# Minibinder variants against a RelE/ParE family toxin

The target was a type II toxin-antitoxin system RelE/ParE family toxin from Actinomycetota, possibly a single domain of it.

Target sequence: MTADEPYQIVVARSAARAIAEELPEFVATAVVETITGPLLSDPRRLGAALRNELEGLWSLRRDAYRVVYRIDDARREVVVLRVGHRREVYRPA

Starting binder: QKKNKKDDDDDAEEDFEDYMRLAKFFFRVMLRRVKKRGGKNEEEIRKLEEAFENFMDQIKRNRRQPEEFPRIIQRFFNKLVRLIRR

Structure prediction before any mutation:
Amino acid sequence: MTADEPYQIVVARSAARAIAEELPEFVATAVVETITGPLLSDPRRLGAALRNELEGLWSLRRDAYRVVYRIDDARREVVVLRVGHRREVYRPA
Amino acid sequence: QKKNKKDDDDDAEEDFEDYMRLAKFFFRVMLRRVKKRGGKNEEEIRKLEEAFENFMDQIKRNRRQPEEFPRIIQRFFNKLVRLIRR
Repeated sequence: MTADEPYQIVVARSAARAIAEELPEFVATAVVETITGPLLSDPRRLGAALRNELEGLWSLRRDAYRVVYRIDDARREVVVLRVGHRREVYRPA
Repeated sequence: QKKNKKDDDDDAEEDFEDYMRLAKFFFRVMLRRVKKRGGKNEEEIRKLEEAFENFMDQIKRNRRQPEEFPRIIQRFFNKLVRLIRR
């Protein structure tokens, strides 16, 4: 039963700032709708697993933007780590 | 040093404003969704507003303790998710 429950959401600070301040409003709106709805129902279907130095992370696409997240099955959480333009979001800090 | 009064106040105020902006944005998106569904949605709207008021109360009470903000906003987001689920 617990394996079938929707995930809870966690939004990291950098992702929160991007959503609130950095994205075009229509993108930010779509991201919020996605991460509070379908992402939590089936996070593995909605995005794609990343590889190499980003292994263990996932991304989903919205126009030129990406949402990078981690799936924590033990805690039943989706942790949204970064949101940003595809050219920037995967770069190391 | 790292814990001087001014630096701590500036960091806490910056975190407070960031989390307030995010929470307001999430609230507006959820409210718009409920209103778009139409029908008799007044109770759903009241519950969303109550959740946002509760979030505001919690984050203001903890304004000088930004380490609590992730927990507070996570509870708020997940409350919103539960309220819009049918």

Every structure and effect described here was computed from a model of the complex, not measured.

## Helix 1 and the target's strand edge

The first variant carried F25Y in binder helix 1, where the phenylalanine lay against target I19, A28, T29 and V32. The modelled interface deteriorated relative to the starting design, which remained the parent. The tyrosine touched target A20 and E25 instead, and binder D18 lost its salt bridge to target R13. The largely nonpolar patch probably had no place for the hydroxyl.

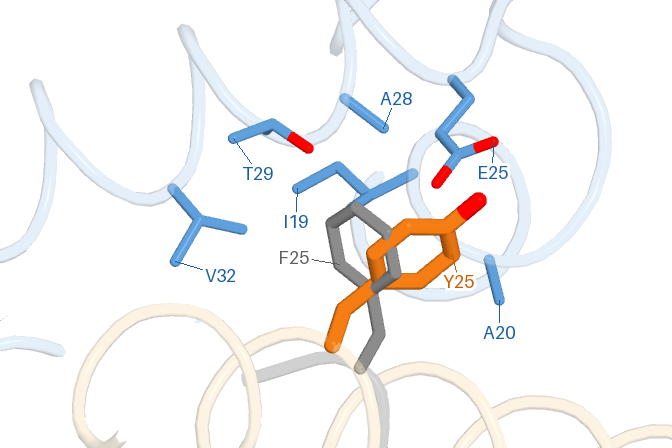
F25Y near target I19, A28, T29 and V32, with the old side chain gray, the new one orange and target residues blue. Only one of the repeated predictions is pictured each time, with dashes for its possible hydrogen bonds; the text goes by what most predictions agree on, which may be fewer bonds.

In helix 3, N78V replaced an asparagine that touched target Q8 and hydrogen-bonded to the backbone of target I9. Predicted affinity decreased. The valine made no consistent contact, and binder Q74 and R85 came away from target V10 and P6, although binder R32 gained a salt bridge to target E25. A short, branched side chain apparently could not reach the strand.

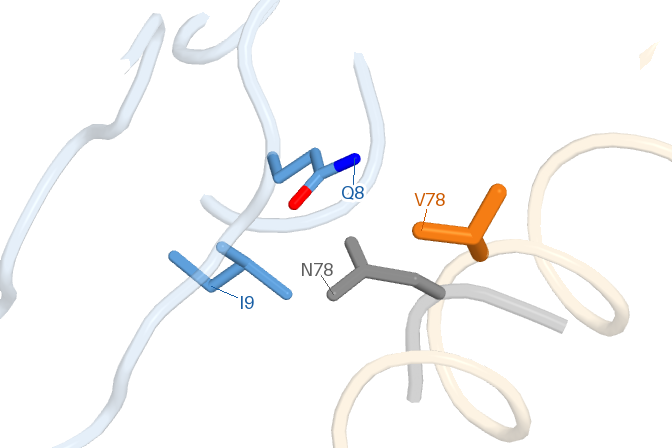
N78V with target Q8 and I9.

F25I substituted isoleucine for the ring resting on target I19, A28, T29 and V32. Computed binding was essentially unchanged, and the parent was kept. The isoleucine held on to I19 and V32, while binder R33 and Q74 gained hydrogen bonds and binder D18 lost its bridge to target R13. A smaller hydrophobic group seemed adequate here.

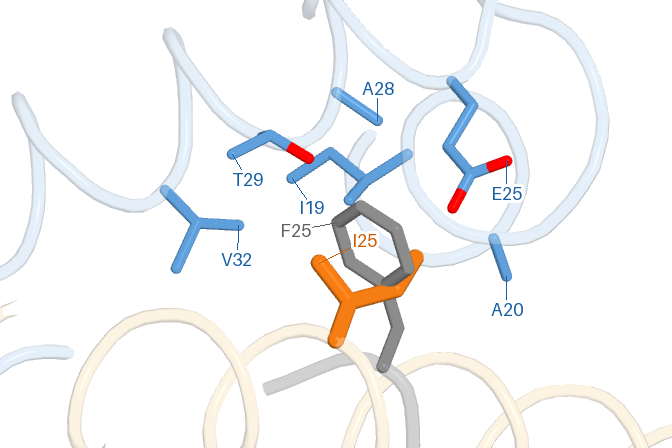
F25I with target I19, A28, T29 and V32.

## Helix 1 against the target's helices

Binder M30, which leaned on target T36, was changed in M30N. The variant was about as likely to bind as the parent, by the model, and was not retained. The asparagine only grazed target V32 and T36. Binder Y19 gained contact with target A16, and the bridge from binder D18 to target R13 disappeared. The methionine probably contributed little.

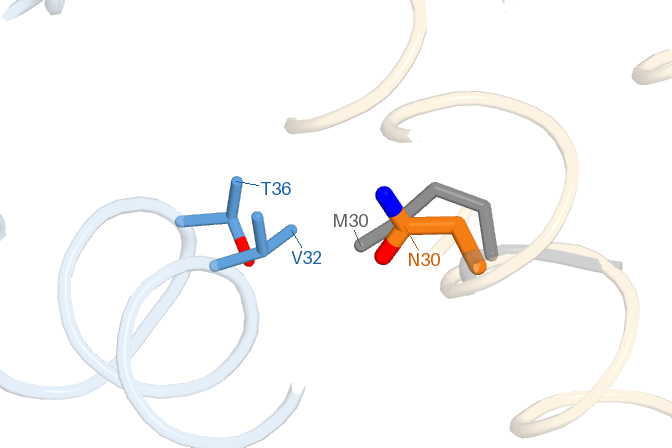
M30N with target V32 and T36.

D15R reversed the charge of an aspartate that touched target R13 and formed a salt bridge with it. Predicted affinity stayed about level. The arginine still lay against R13 despite their like charges, and binder Q74 gained a hydrogen bond to the backbone of target V11. The original ion pair appeared dispensable, perhaps because water screens charges at this edge.

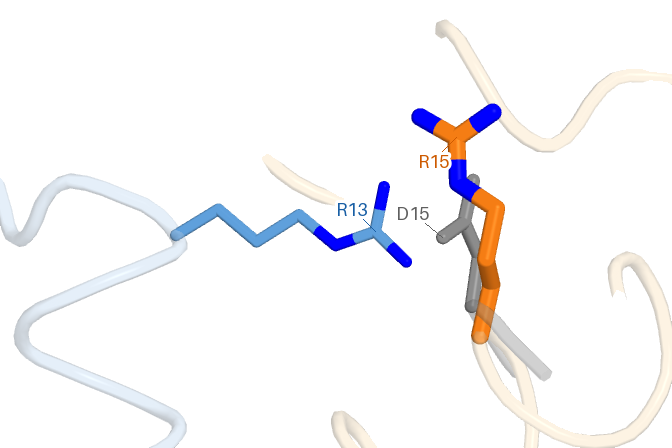
D15R with target R13.

D18N neutralized an aspartate that formed salt bridges with target R13 and R17 but also sat near the negative target E21. The modelled interface held steady, leaving the parent in place. The asparagine merely brushed R17 and E21, and binder Q74 again bonded to the target V11 backbone. Relief from repulsion may have offset the lost bridges.

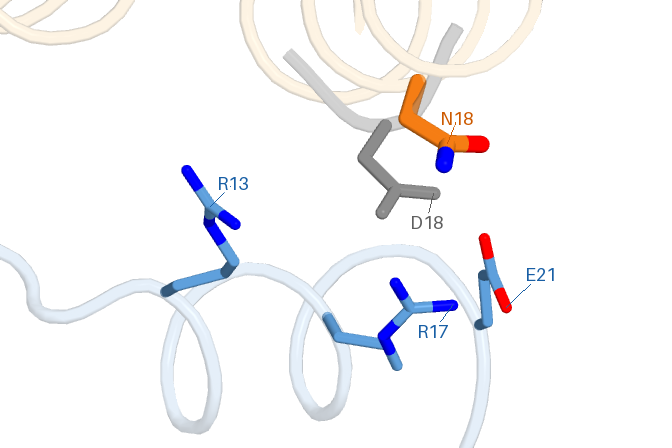
D18N with target R13, R17 and E21.

F25W enlarged the ring that covered target I19, A28, T29 and V32. Computed binding went down sharply. The model could not place the binder reliably, so no new contacts could be assigned. The indole was probably too bulky for the site.

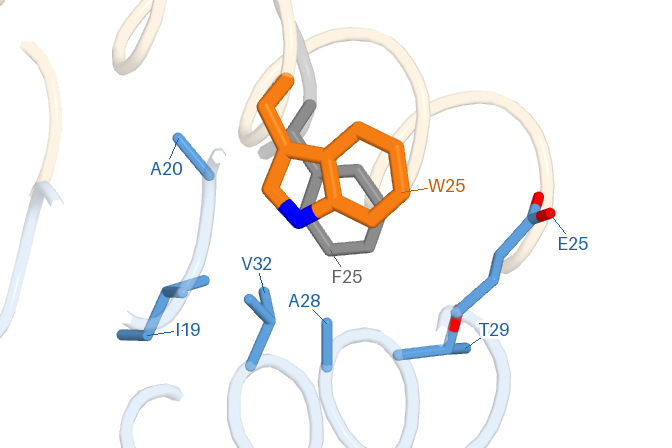
F25W with target I19, A28, T29 and V32.

F25D put a carboxylate in place of the same phenylalanine, over target I19, A28, T29 and V32. This variant was a far poorer predicted binder, with no dependable docked arrangement. Aspartate would remove the hydrophobic packing and bring a negative charge near target E25, a likely double penalty.

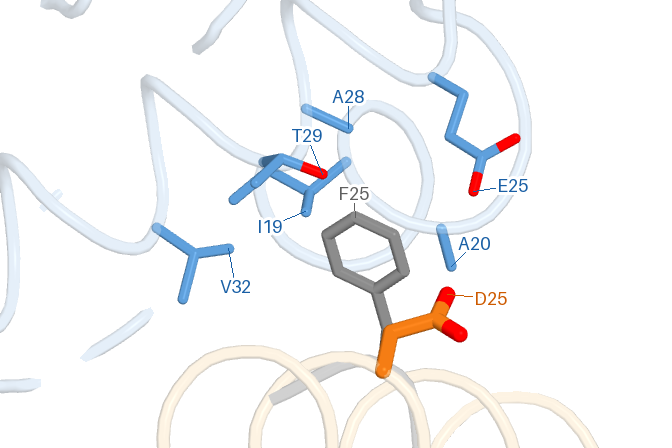
F25D with target I19, E25, A28, T29 and V32.

One turn along the helix, V29N altered a valine touching target T29, V32 and E33. Predicted affinity hardly moved, and the mutation was set aside. Of those partners the asparagine kept only V32, while binder R33 formed a hydrogen bond to target T36. The position seemed open enough to accept a small polar group.

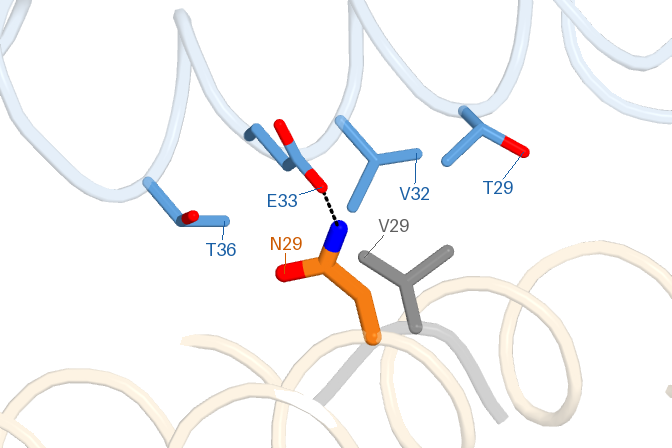
V29N with target T29, V32, E33 and T36.

D18T placed threonine where the aspartate bridged target R13 and R17, close to target E21. The modelled interface improved, and this variant became the parent. The threonine packed against target A16 and R17 and hydrogen-bonded to E21. Since neutral asparagine had made no difference, the gain probably came from this packing and hydrogen bond rather than from charge removal alone.

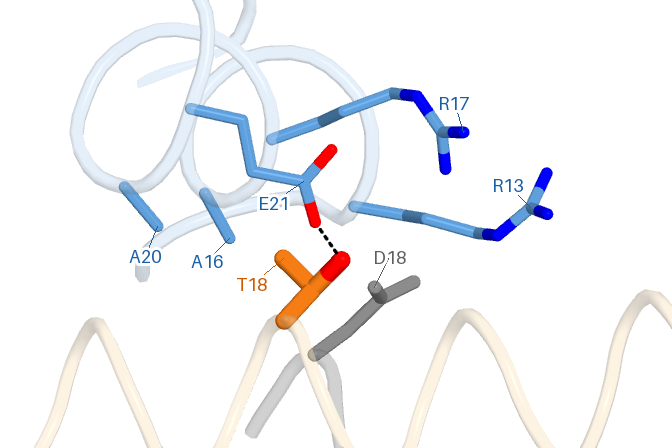
D18T with target R13, A16, R17 and E21.

## The target's strand and adjoining hydrophobic surface

On the D18T parent, F77Y added a hydroxyl to a helix 3 ring that rested on target V11. The variant was less likely to bind, by the model, and was dropped. The tyrosine touched target I9 and V11 and hydrogen-bonded to the I9 backbone. Binder R28 gained a salt bridge to target E25, while binder T18 lost contact with target R17. These mostly added contacts did not explain the decline, though burying a hydroxyl may have been costly.

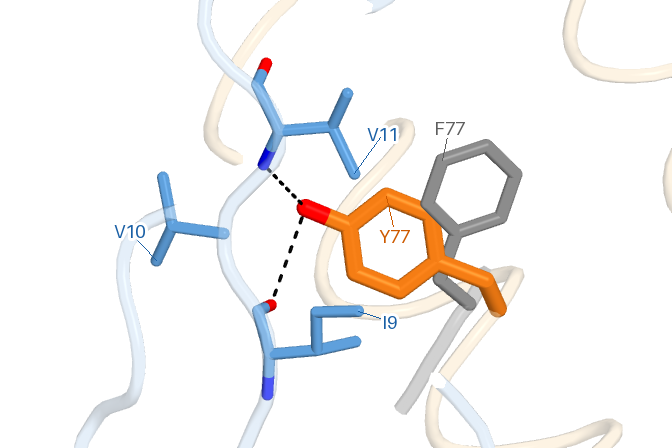
F77Y with target I9, V10 and V11.

N78Q lengthened the amide that contacted target Q8 and bonded to the target I9 backbone. Computed binding remained similar to the parent's. The glutamine kept the Q8 contact without the hydrogen bond, suggesting that this bond was not essential.

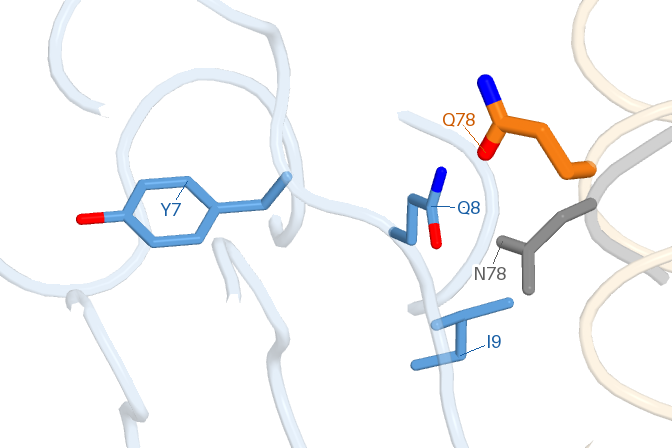
N78Q with target Y7, Q8 and I9.

In helix 1, F26W expanded a ring seated on target V32, I35 and T36. Predicted affinity decreased. The tryptophan retained all of these partners and also reached target V11, so lost contacts were not the cause. The larger ring may have crowded a site already well filled by phenylalanine.

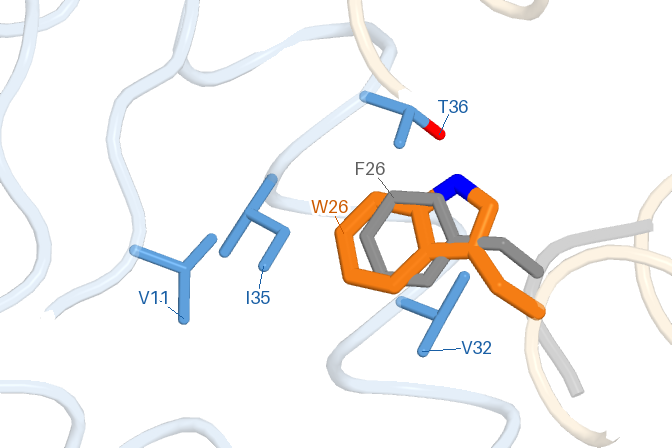
F26W with target V11, V32, I35 and T36.

N78Y introduced an aromatic ring in place of the asparagine beside target Q8 and the I9 backbone. The result was a comparable predicted binder, and the parent stood. The tyrosine lay against Q8, binder Q74 gained hydrogen bonds to target Q8 and E77, and binder F77 reached target I9. Asparagine, glutamine and tyrosine all touched Q8 whereas valine did not, so reaching that residue may have mattered most.

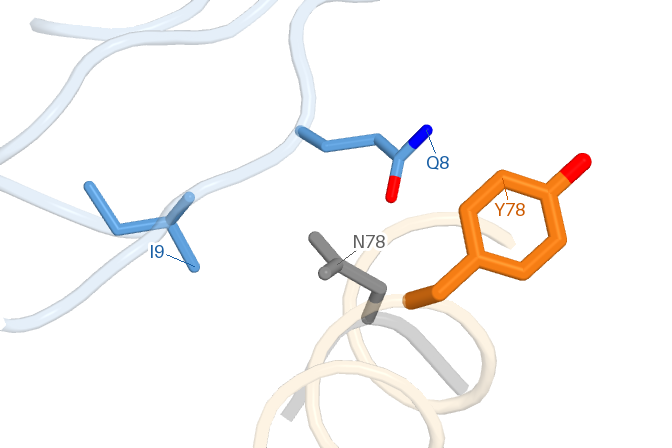
N78Y with target Q8 and I9.

F26R exchanged the ring on target V32, I35 and T36 for a long cationic side chain. The modelled interface deteriorated severely, and no trustworthy binding geometry emerged. This mostly nonpolar surface presumably offered nothing to compensate for burying a charge.

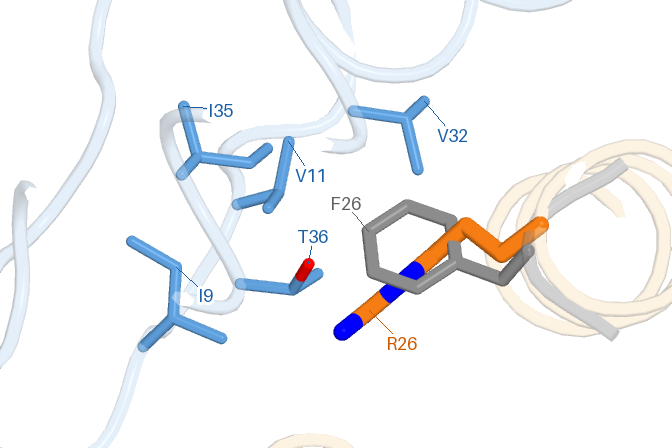
F26R with target I9, V11, V32, I35 and T36.

## Helix 3 and the preceding loop

P70E replaced a helix 3 proline that had no persistent contact with the target. Computed binding went up substantially, and the variant became the parent, carrying D18T with it. The glutamate made no lasting contact either. However, binder Y19 now hydrogen-bonded to the backbones of target V11 and R13, and binder L22 packed against V11. The effect was probably indirect: proline lacks a backbone NH and constrains a helix, so replacing it may have let the binder's helices settle more closely onto the target.

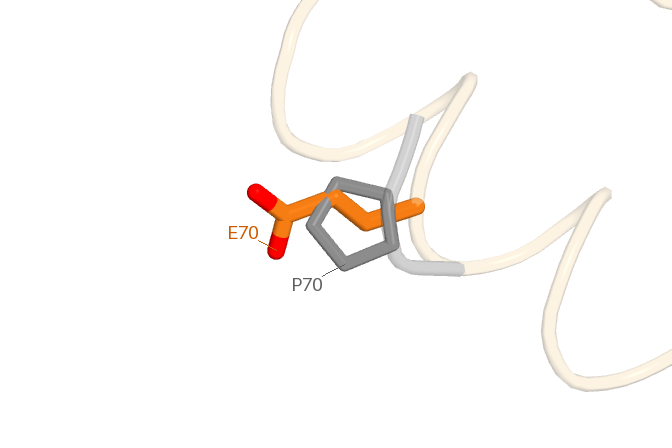
Close-up of P70E, with no target residue near enough to be drawn.

Q65N shortened a binder loop residue that did not consistently touch the target. Predicted affinity showed no appreciable change, and the mutation was not kept. The asparagine also stayed clear of the target, as might be expected of a conservative change away from the interface.

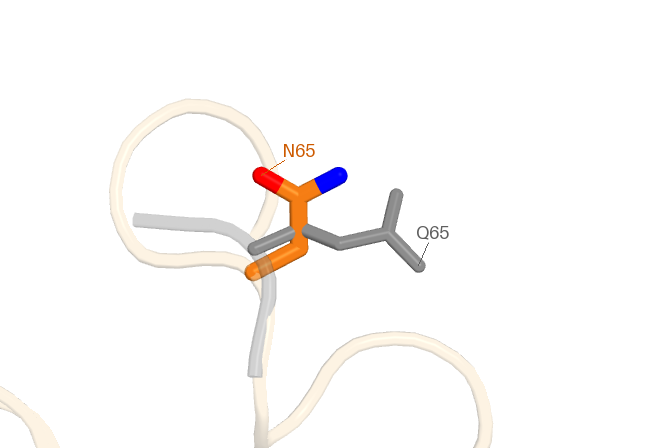
Close-up of Q65N, with no target residue near enough to be drawn.

## The complex and its preferences

The best design overall combined D18T and P70E. It was a far better predicted binder than the starting design, and its interface was modelled with confidence.

Final binder: QKKNKKDDDDDAEEDFETYMRLAKFFFRVMLRRVKKRGGKNEEEIRKLEEAFENFMDQIKRNRRQPEEFERIIQRFFNKLVRLIRR

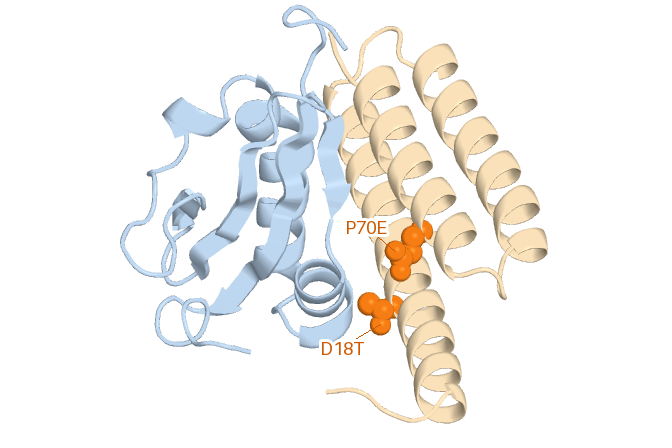
The whole final complex, with the target pale blue, the binder pale orange and the side chains that differ from the start as orange spheres.

The predictions favored a hydrophobic centre with closely matched side chains. Binder position 25, over target I19 and V32, accepted phenylalanine or isoleucine, but not tyrosine, tryptophan or aspartate. Position 26, over target V32, I35 and T36, preferred phenylalanine to tryptophan and especially to arginine. Position 77, on target V11, preferred phenylalanine to tyrosine. Binder L22 and V81 extended this nonpolar surface, although neither was varied.

Around that centre, the model favored threonine at binder position 18, packing on target A16 and R17 and bonding to target E21. Position 78 did best with side chains able to reach target Q8, and glutamate outperformed proline at position 70. In the final model, binder Y19, Q74 and N78 hydrogen-bonded to the target backbone between I9 and R13. Positions 15, 29, 30 and 65 tolerated the substitutions tried, and salt bridges to target R13 appeared optional. By these predictions, the main things to avoid were charges, hydroxyls or extra bulk in place of the central phenylalanines, valine at position 78 and proline at position 70.